# Mutating a nanobody against a bacterial response regulator

The target is a response regulator from Gammaproteobacteria, or possibly one domain of it. The binding site combines a largely hydrophobic helix face with a neighbouring, positively charged loop that leads into another helix. The binder is a nanobody with three recognition loops, CDR1, CDR2 and CDR3.

Target sequence: MATLLLADDDAIVRYALALLLRSNGYHVLEAPSNDAALALVKENPDAIITDVNMPGMTALEILEELKKTNPDIGIIALSGGAMHQRPGLAESFAETGAANRVLQKPIRNEVLLQEVEAVLSGD

Starting nanobody: QVQLVETGGGLVQPGGSLRLSCTASGFTFSDYNMTWYRQAPGKQRELVAVILGDGSRANYTDSVRGRFTISRDNTKNMVYLQMNSLKPEDTAVYYCNVLDGSSWGQGTQVTVSS

A model of the two together, with the target as the first chain:
């Protein structure tokens, strides 16, 4: 059973995504902030799903820290939603290699599950 | 364009029941989880319930668990909130939302008062 770290400061989005992922057989560690996510990285999750717009330390800085401790960790970045005012941030994650996949909100359930499977298998 | 329209609110006595409806358009409804949240004046918004896109699973905030039921009809692009055993603290404007929070309706007022 794979363990996923789900980091999103939007409680509604995080709750719904956690329900979806758990219903599909994943163990989910929920992080409502960047600080919580950094603490939970020490549980050595198999992949991380993270909102790029969380306040505090930037998502890029968090992903760089994760790569130091687990360079093979699969990373899915979530972008968009009501904050469409940050164009190019998701592309920056992909271009720098900070995230394996970038998904736009609102998140289609089948697409998220497909991408989780892909990052866990190393595709 | 995404549109969400909430209906079914009203004034009800404590212990009463209401059924809220939300009509969705402008997106492939069954692909997305749907939520109800509520907001009373001067308060932060509060998650009430979530239902998965296929309707297979639902969950609730503790304050409404056992009293409220979320459901959906994907053939009609509708999500519902059945509210039983209503209390004065349930008084709020209720909104439905697609997962990302970017598309909101006007909401529907629920007032629980003797």
């Amino acid at each position: 059973m794979a363990t996923l770290l789900l980091a999103d400061d939007d409680a509604i989005v995080r709750y719904a995504l956690a329900l979806l992922l758990r219903s599909n057989g994943y163990h989910v560690l929920e992080a409502p902030s960047n600080d919580a996510a950094l603490a939970l990285v020490k549980e050595n999750p198999d992949a991380i799903i993270t909102d790029v717009n969380m306040p505090g330390m930037t998502a890029l800085e968090i992903l760089e820290e994760l790569k130091k401790t687990n360079p093979d960790i699969g990373i899915i970045a979530l972008s968009g939603g009501a904050m469409h005012q940050r164009p190019g941030l998701a592309e920056s994650f992909a271009e720098t290699g900070a995230a394996n996949r970038v998904l736009q909100k609102p998140i289609r359930n089948e697409v998220l599950l497909q991408e989780v499977e892909a990052v866990l298998s190393g595709d | 364009q995404v549109q969400l329209v909430e209906t079914g609110g009203g004034l009800v006595q404590p212990g009463g029941s209401l059924r809220l409806s939300c009509t969705a358009s402008g997106f492939t409804f069954s692909d997305y989880n749907m939520t109800w949240y509520r907001q009373a004046p001067g308060k932060q918004r509060e998650l009430v319930a979530v239902i998965l896109g296929d309707g297979s699973r639902a969950n609730y905030t503790d304050s409404v668990r056992g009293r409220f039921t979320i459901s959906r009809d994907n053939t009609k692009n509708m999500v519902y909130l059945q509210m039983n055993s209503l209390k004065p603290e349930d008084t709020a404007v209720y909104y439905c939302n697609v997962l990302d929070g970017s598309s909101w309706g006007q909401g529907t007022q629920v007032t629980v008062s003797s």

Residues are numbered sequentially along each chain, without an antibody numbering scheme. All structures and binding effects described here are computed predictions, not laboratory measurements. Each mutant is built on, and compared with, the best design so far, called the parent sequence. Mutations are always in the nanobody, and target residues are identified as such.

1. Asn33 to Ile, Arg57 to Ser, Leu99 to Glu and Asp100 to Trp give a mutant that ranks far lower than the starting nanobody. In the parent, Asn33 of CDR1 hydrogen-bonds to target Asn109, and Arg57 of CDR2 lies along target Leu19 and Ser23. In CDR3, Leu99 rests on target Val13 and Ala16, and Asp100 meets target Lys105 and Pro106. The mutant cannot be placed reliably, so its contacts are unknown. Losing a hydrogen bond and bringing a charge to a nonpolar patch are both plausible costs.

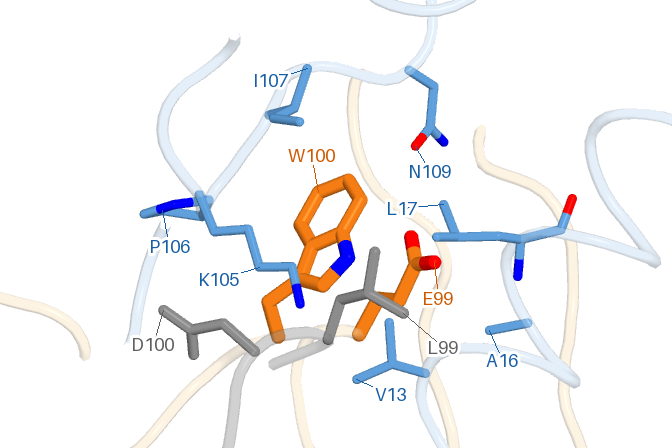
Asp100 to Trp and Leu99 to Glu near target Val13, Ala16 and Lys105, with old side chains gray, new ones orange and target residues blue. The close-ups each come from a single predicted structure, whose polar contacts are dashed; the discussion ignores those that don't recur across predictions.

2. The combination of Asp31 to Asn, Leu52 to Met and Asn59 to Thr ranks lower, and its binding mode is uncertain. Asp31 in CDR1 forms a salt bridge with target Arg108, which a neutral amide cannot keep. In CDR2, Leu52 covers target Leu19 and Leu20, while Asn59 hydrogen-bonds to target Tyr15. Methionine is more flexible than leucine and threonine has less reach than asparagine, so small losses may add up.

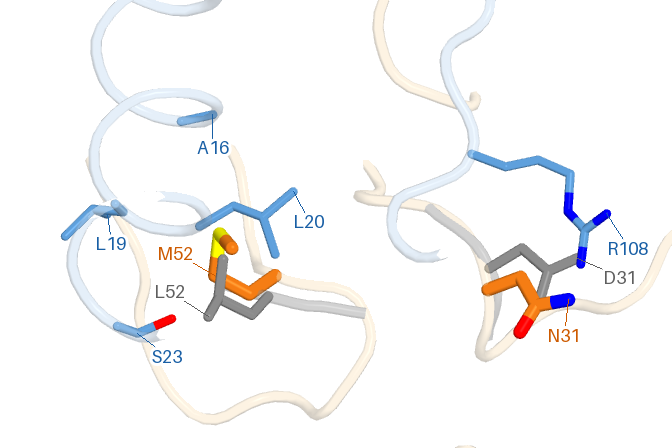
Leu52 to Met and Asp31 to Asn, with target Leu19, Leu20 and Arg108.

3. Tyr32 to Val, Gly53 to Asn and Asp100 to Thr are together predicted to be damaging. The Tyr32 ring in CDR1 spans target Pro106, Ile107 and Arg108, a stretch that valine may be too short to cover. Gly53 in CDR2 only grazes target Asn109, and threonine at 100 removes a negative charge beside target Lys105. No dependable complex emerges to show which change matters.

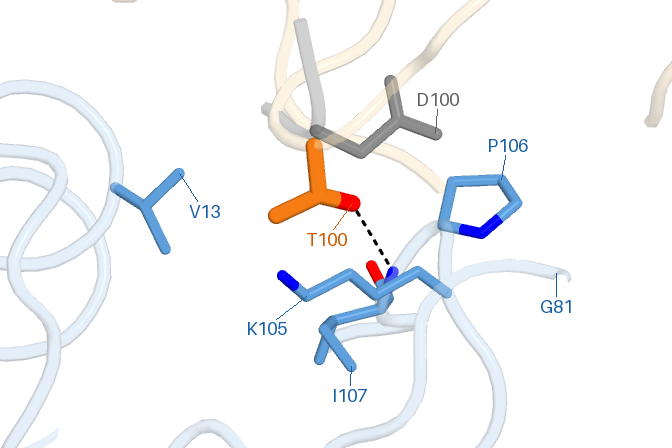
Asp100 to Thr beside target Lys105 and Pro106.

4. With Asp31 to Leu, Tyr32 to Ser and Ser102 to Ile, the mutant ranks far lower and has no trustworthy placement. Ser102 in CDR3 has no consistent target contact to lose, which makes CDR1 the likelier source of trouble. There, leucine cannot pair with the charge of target Arg108, and serine offers little surface to target Pro106.

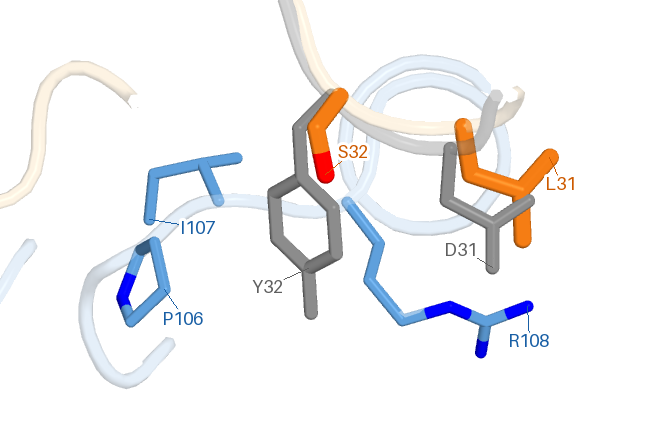
Asp31 to Leu and Tyr32 to Ser, laid onto the parent's pose beside target Pro106, Ile107 and Arg108.

5. Asn33 to Tyr, Leu99 to Ile and Asp100 to Glu are predicted to be severely damaging as a set. The CDR3 changes preserve chemical character but alter shape beside target Val13 and Lys105. Tyrosine is far bulkier than asparagine and may be unable to reproduce its hydrogen bond to target Asn109, although the modelled complex is too uncertain to confirm this.

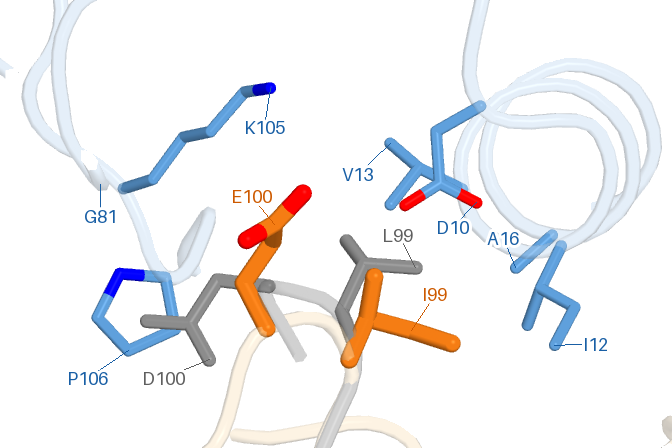
Asp100 to Glu and Leu99 to Ile near target Val13, Ala16 and Lys105.

6. Pairing Val50 to Asn with Leu99 to Met ranks far lower, leaving the nanobody's position unresolved. Both original side chains meet the target helix: Val50 of CDR2 at Tyr15 and Ala16, and Leu99 at Val13 and Ala16. Methionine remains hydrophobic, but an amide at 50 would probably shed water without finding good replacement partners.

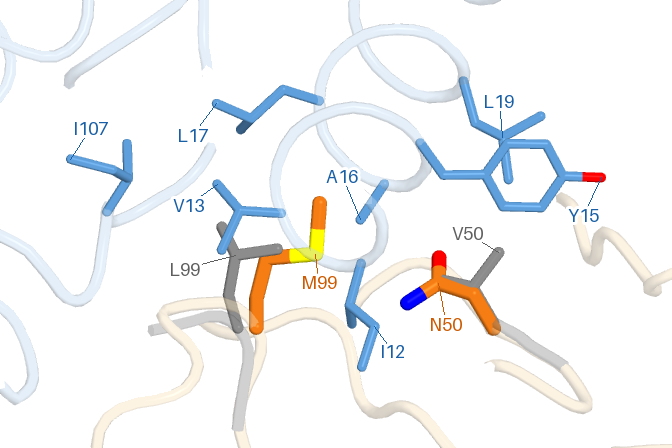
Leu99 to Met and Val50 to Asn, laid onto the parent's pose near target Val13, Tyr15 and Ala16.

7. The mutant carrying Arg57 to Lys, Asn59 to Arg and Ser102 to Pro ranks higher and becomes the parent sequence. Lys57 keeps the contact with target Leu19 but lets go of Ser23. Arg59 lies against target Tyr15 without the former hydrogen bond, and nanobody Leu47, Val50 and Tyr60 lose their contacts with that ring. Meanwhile Pro102 and nearby Val98 newly meet target Pro106, and Asp31 comes close to the like charge of target Glu110. Nonpolar contact and a stiffer CDR3 may outweigh these costs, but the mutations cannot be credited separately.

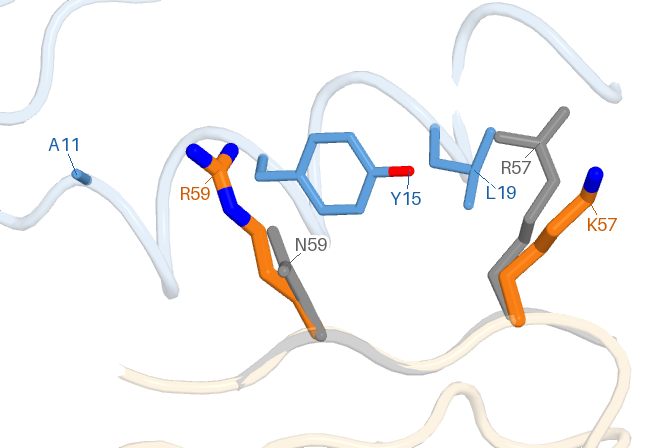
Asn59 to Arg and Arg57 to Lys near target Tyr15 and Leu19, with the old binder laid onto the new pose.

8. Gly53 to Trp, Lys57 to Gly, Asp100 to Gly and Gly101 to Met together rank far lower than the new parent. Asp100 now forms a salt bridge with target Lys105 and touches Val13, while Lys57 lies on target Leu19. Glycines remove both side chains. The other mutations add bulk where the parent only brushes target Asn109 and Pro106. No reliable complex is predicted.

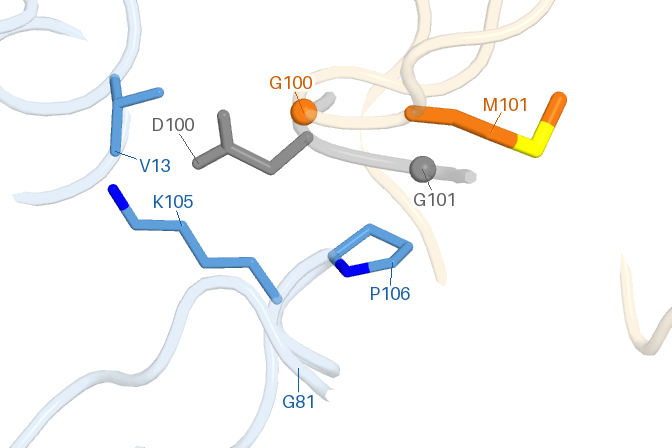
Asp100 to Gly and Gly101 to Met near target Val13, Lys105 and Pro106.

9. Asn33 to Leu, Val50 to Ile, Leu99 to Asp and Pro102 to Ile are predicted to be highly damaging in combination, with no clear binding mode. Leucine cannot supply the side-chain hydrogen bond to target Asn109, and aspartate brings a charge to target Val13. The isoleucines stay nonpolar but may fit differently, at 50 against target Ile12 and Ala16, and at 102 against target Pro106.

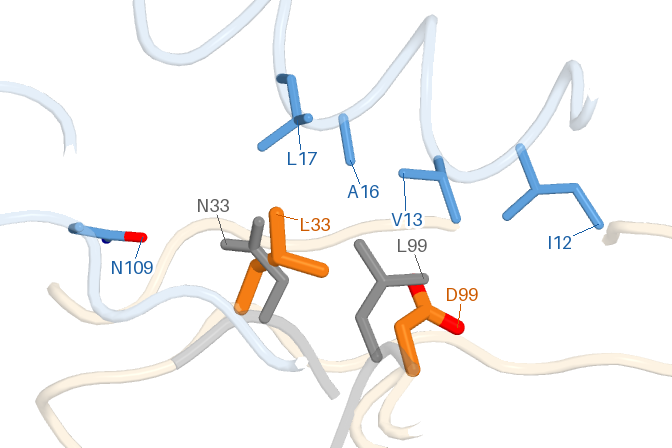
Leu99 to Asp and Asn33 to Leu, with target Val13, Ala16 and Asn109.

10. Combining Asp31 to Ser, Asn33 to Ile and Leu99 to Phe ranks far lower. Asp31 bridges to target Arg108 and hydrogen-bonds with target Asn109 and the backbone of Glu110, while Asn33 also bonds to Asn109. Changing both probably dismantles much of this polar network, and phenylalanine may crowd target Val13. The mutant's own contacts cannot be established.

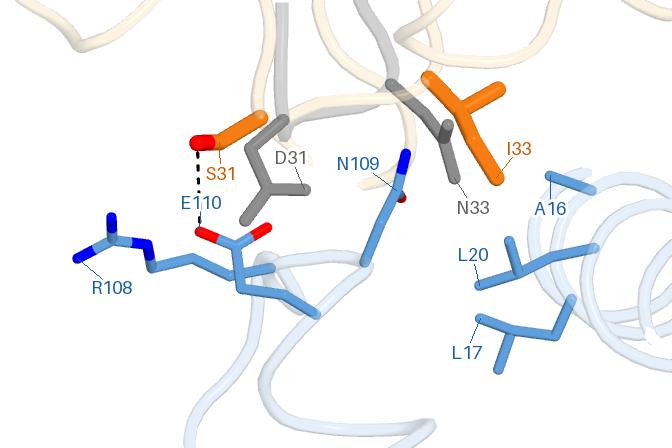
Asp31 to Ser and Asn33 to Ile beside target Arg108, Asn109 and Glu110.

11. Tyr32 to Leu with Leu99 to Gly ranks far lower and yields no convincing complex. The first mutation shrinks the side chain lying across target Pro106, Ile107 and Arg108, and the second removes the one touching target Val13. Trimming both sides of the interface may leave too little contact in this parent, but the result does not judge either mutation alone.

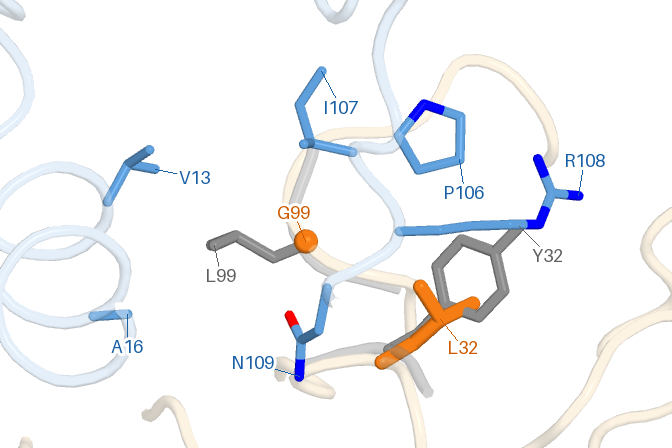
Tyr32 to Leu and Leu99 to Gly, with target Val13, Pro106 and Arg108.

12. A large drop in rank follows Tyr32 to Glu and Arg59 to Ile, and the placement is again uncertain. Glutamate might seem suited to target Arg108, but position 32 also covers the nonpolar Pro106, where a charge is probably unwelcome. Isoleucine at 59 may lack the reach that lets arginine lie against target Tyr15.

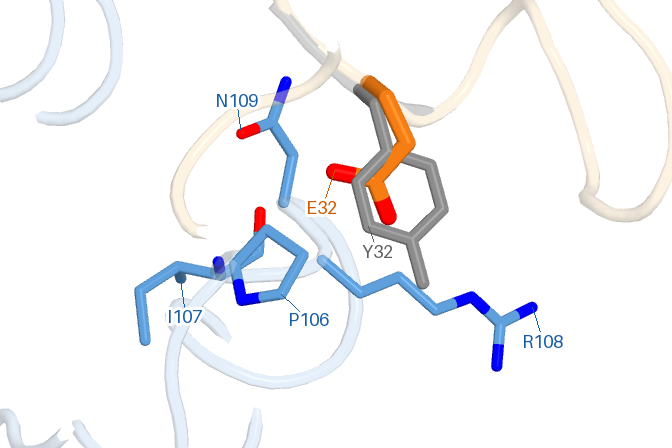
Tyr32 to Glu, laid onto the parent's pose beside target Pro106, Ile107 and Arg108.

13. Asp31 to Lys, Arg59 to Val and Asp100 to Trp are jointly predicted to be very damaging. The salt bridges to target Arg108 and Lys105 both lose their acid, and lysine would face Arg108 with a like charge. Valine also shortens the side chain at target Tyr15. These costs are inferred from the parent, since the mutant has no settled position.

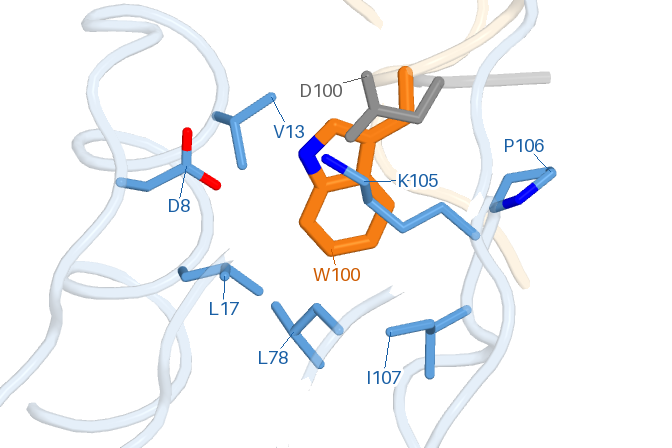
Asp100 to Trp near target Val13, Lys105 and Pro106.

14. Asp31 to Glu, Asp100 to Leu and Gly101 to Ile produce a mutant that ranks far lower and cannot be positioned with confidence. Glutamate keeps the charge at 31, but its extra methylene may misalign the hydrogen bonds around target Asn109 and Glu110. Leucine forfeits the salt bridge to target Lys105 and isoleucine adds bulk near Pro106, so CDR3 could equally be responsible.

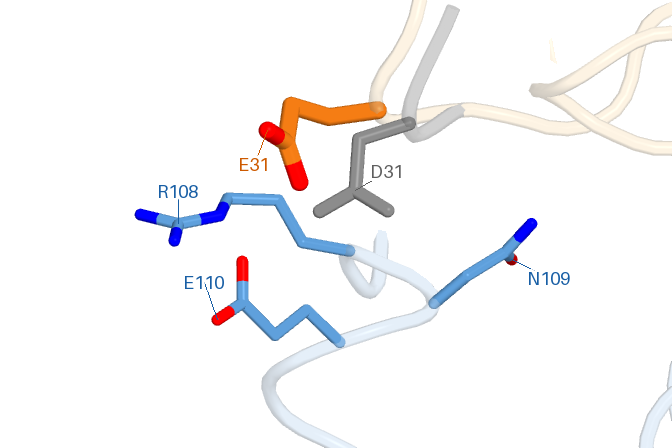
Asp31 to Glu beside target Arg108, Asn109 and Glu110.

15. The set Leu52 to Ile, Gly53 to Ser, Leu99 to Met and Gly101 to Ser ranks far lower, with no dependable binding mode. In the parent, Leu52 touches target Ala16 and Leu19, Leu99 touches target Val13, and the glycines skim target Asn109 and Pro106. The changes are mild, and these contacts do not readily explain so large an effect.

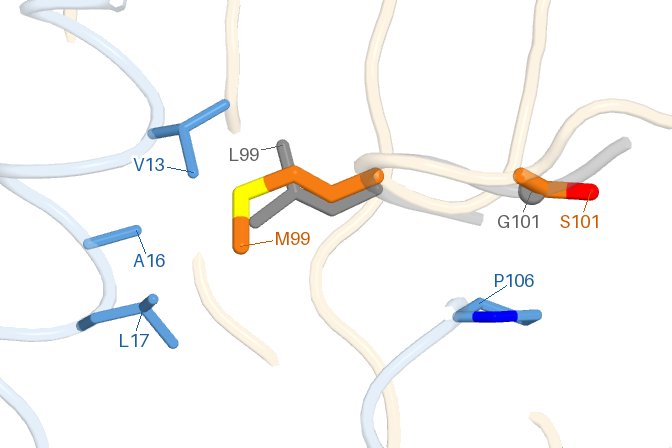
Leu99 to Met and Gly101 to Ser near target Val13, Ala16 and Pro106.

16. Tyr32 to Leu with Asn33 to Thr ranks far higher, and this mutant becomes the parent sequence. Leu32 retains target Pro106 and Arg108 while giving up Ile107, and Thr33 preserves the hydrogen bond to target Asn109. New hydrogen bonds join the Ser30 backbone to target Arg108 and Asp31 to the backbone of target Asn109. Val50 regains target Tyr15, although Lys57 leaves target Leu19 and the Asp31 salt bridge disappears. The smaller side chains may let CDR1 settle more snugly. Leu32 also appears in mutant 11, so its effect evidently depends on the accompanying changes.

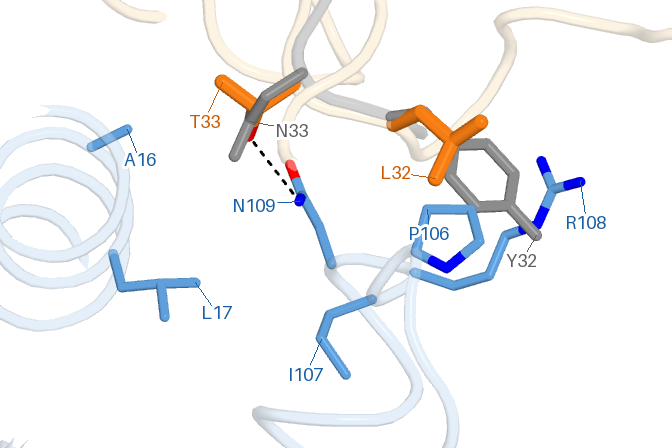
Tyr32 to Leu and Asn33 to Thr beside target Pro106, Arg108 and Asn109.

17. Leu52 to Arg and Asp100 to Trp are predicted to be strongly damaging, and no reliable complex forms in the model. Arginine brings a charge to the hydrophobic patch of target Leu19 and Leu20. Tryptophan would relieve repulsion between Asp100 and target Asp10, but it removes the salt bridge to target Lys105 and may be too large for the space.

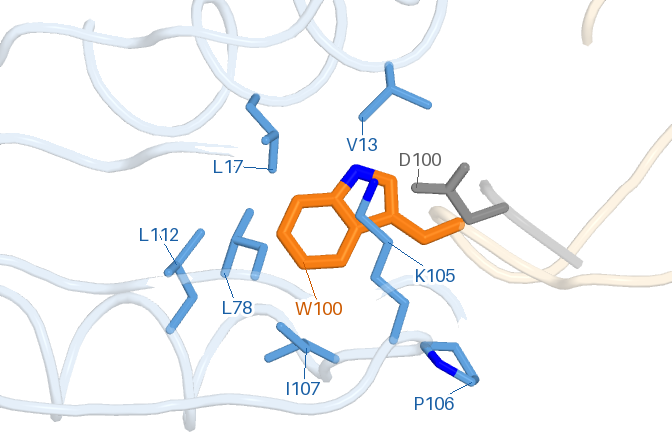
Asp100 to Trp near target Val13, Lys105 and Pro106.

18. Met34 to Val, Ala58 to Thr, Leu99 to Gly and Gly101 to Glu are together predicted to be advantageous, giving a new parent sequence. Positions 34 and 58 make no consistent target contact before or after. Leu99 lies among target Ile12, Val13, Ala16 and Leu17, whereas Gly99 merely grazes Val13 and Lys105. Nanobody Thr33 and Thr35 now meet target Ala16 and Ile12, respectively. Glu101 takes over the salt bridge to target Lys105 from Asp100, which also loses its contact with target Val13 and its repulsion from Asp10. The new acid touches target Asp10 and sits near Asp8, Asp9 and Asp51, a possible electrostatic cost. Glycine may let CDR3 rearrange to deliver Glu101, an option absent from mutant 11, but no mutant tests this pair alone.

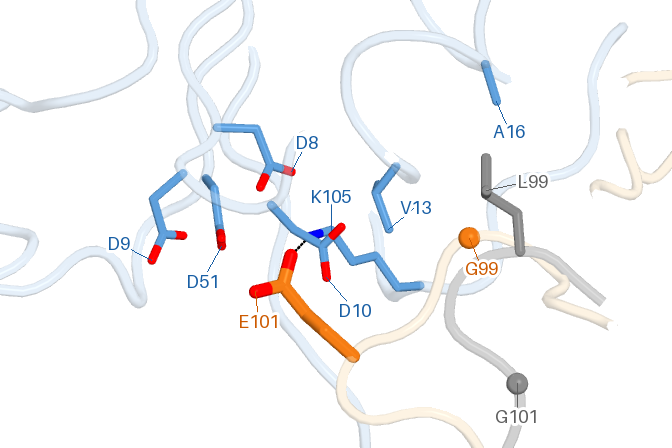
Leu99 to Gly and Gly101 to Glu near target Val13, Lys105, Asp8, Asp9, Asp10 and Asp51.

19. Asp31 to Tyr with Gly99 to Glu ranks far lower. The nanobody adopts a different pose, in which neither new residue keeps steady contact with the target. Position 31 thus loses its contact with target Arg108 and its hydrogen bonds to Asn109 and Glu110. Glutamate at 99 may also be ill suited to the space beside target Val13.

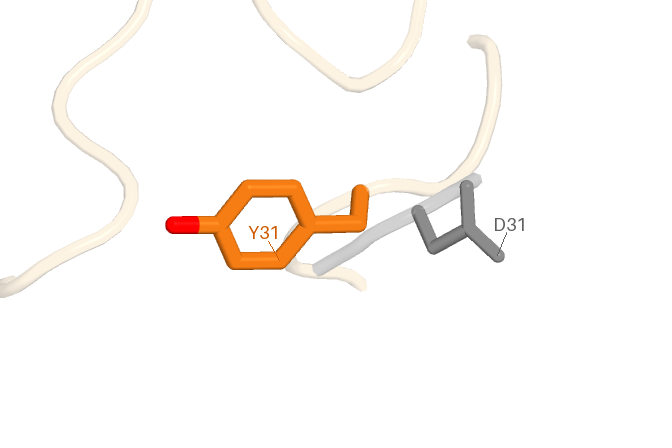
Asp31 to Tyr, with the old binder laid onto the new pose and no target residue close enough to be drawn.

The best design overall is mutant 18, which also carries the mutations of mutants 7 and 16. It ranks far higher than the starting nanobody, and its interface is predicted with confidence.

Final nanobody: QVQLVETGGGLVQPGGSLRLSCTASGFTFSDLTVTWYRQAPGKQRELVAVILGDGSKTRYTDSVRGRFTISRDNTKNMVYLQMNSLKPEDTAVYYCNVGDEPSWGQGTQVTVSS

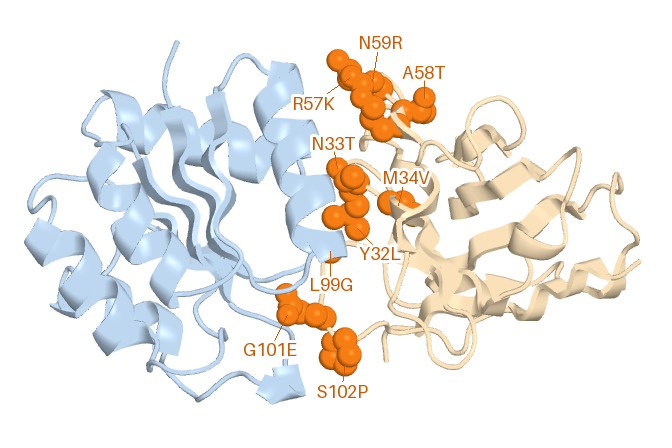
The final complex, with the target pale blue, the nanobody pale orange and side chains that differ from the start as orange spheres.

Because every mutant combines several mutations, the preferences of single positions remain inferences. Against target Arg108, Asn109 and Glu110, the predictions favor a CDR1 rich in hydrogen bonds, with aspartate at 31, a medium hydrophobic residue such as leucine at 32, and a small polar residue such as threonine at 33. Along the target helix they favor nonpolar contact: Thr35, Tyr37 and Leu47 on Ile12, Val50 and Leu52 across the face from Tyr15 to Leu20, and the long side chains of Lys57 and Arg59 around Leu19.

In CDR3, the predictions favor an acid within reach of target Lys105, supplied finally by Glu101 alongside Asp100 and Gly99. Nanobody Val98 and Trp104 cover target Pro106, and framework Arg45 pairs with target Asp10. Mutants rank lower whenever they replace Asp31 or Asp100, put a hydrophobic or aromatic residue at 33, or put an acid at 99. These changes are best avoided, as is introducing polar or charged side chains at 50 and 52.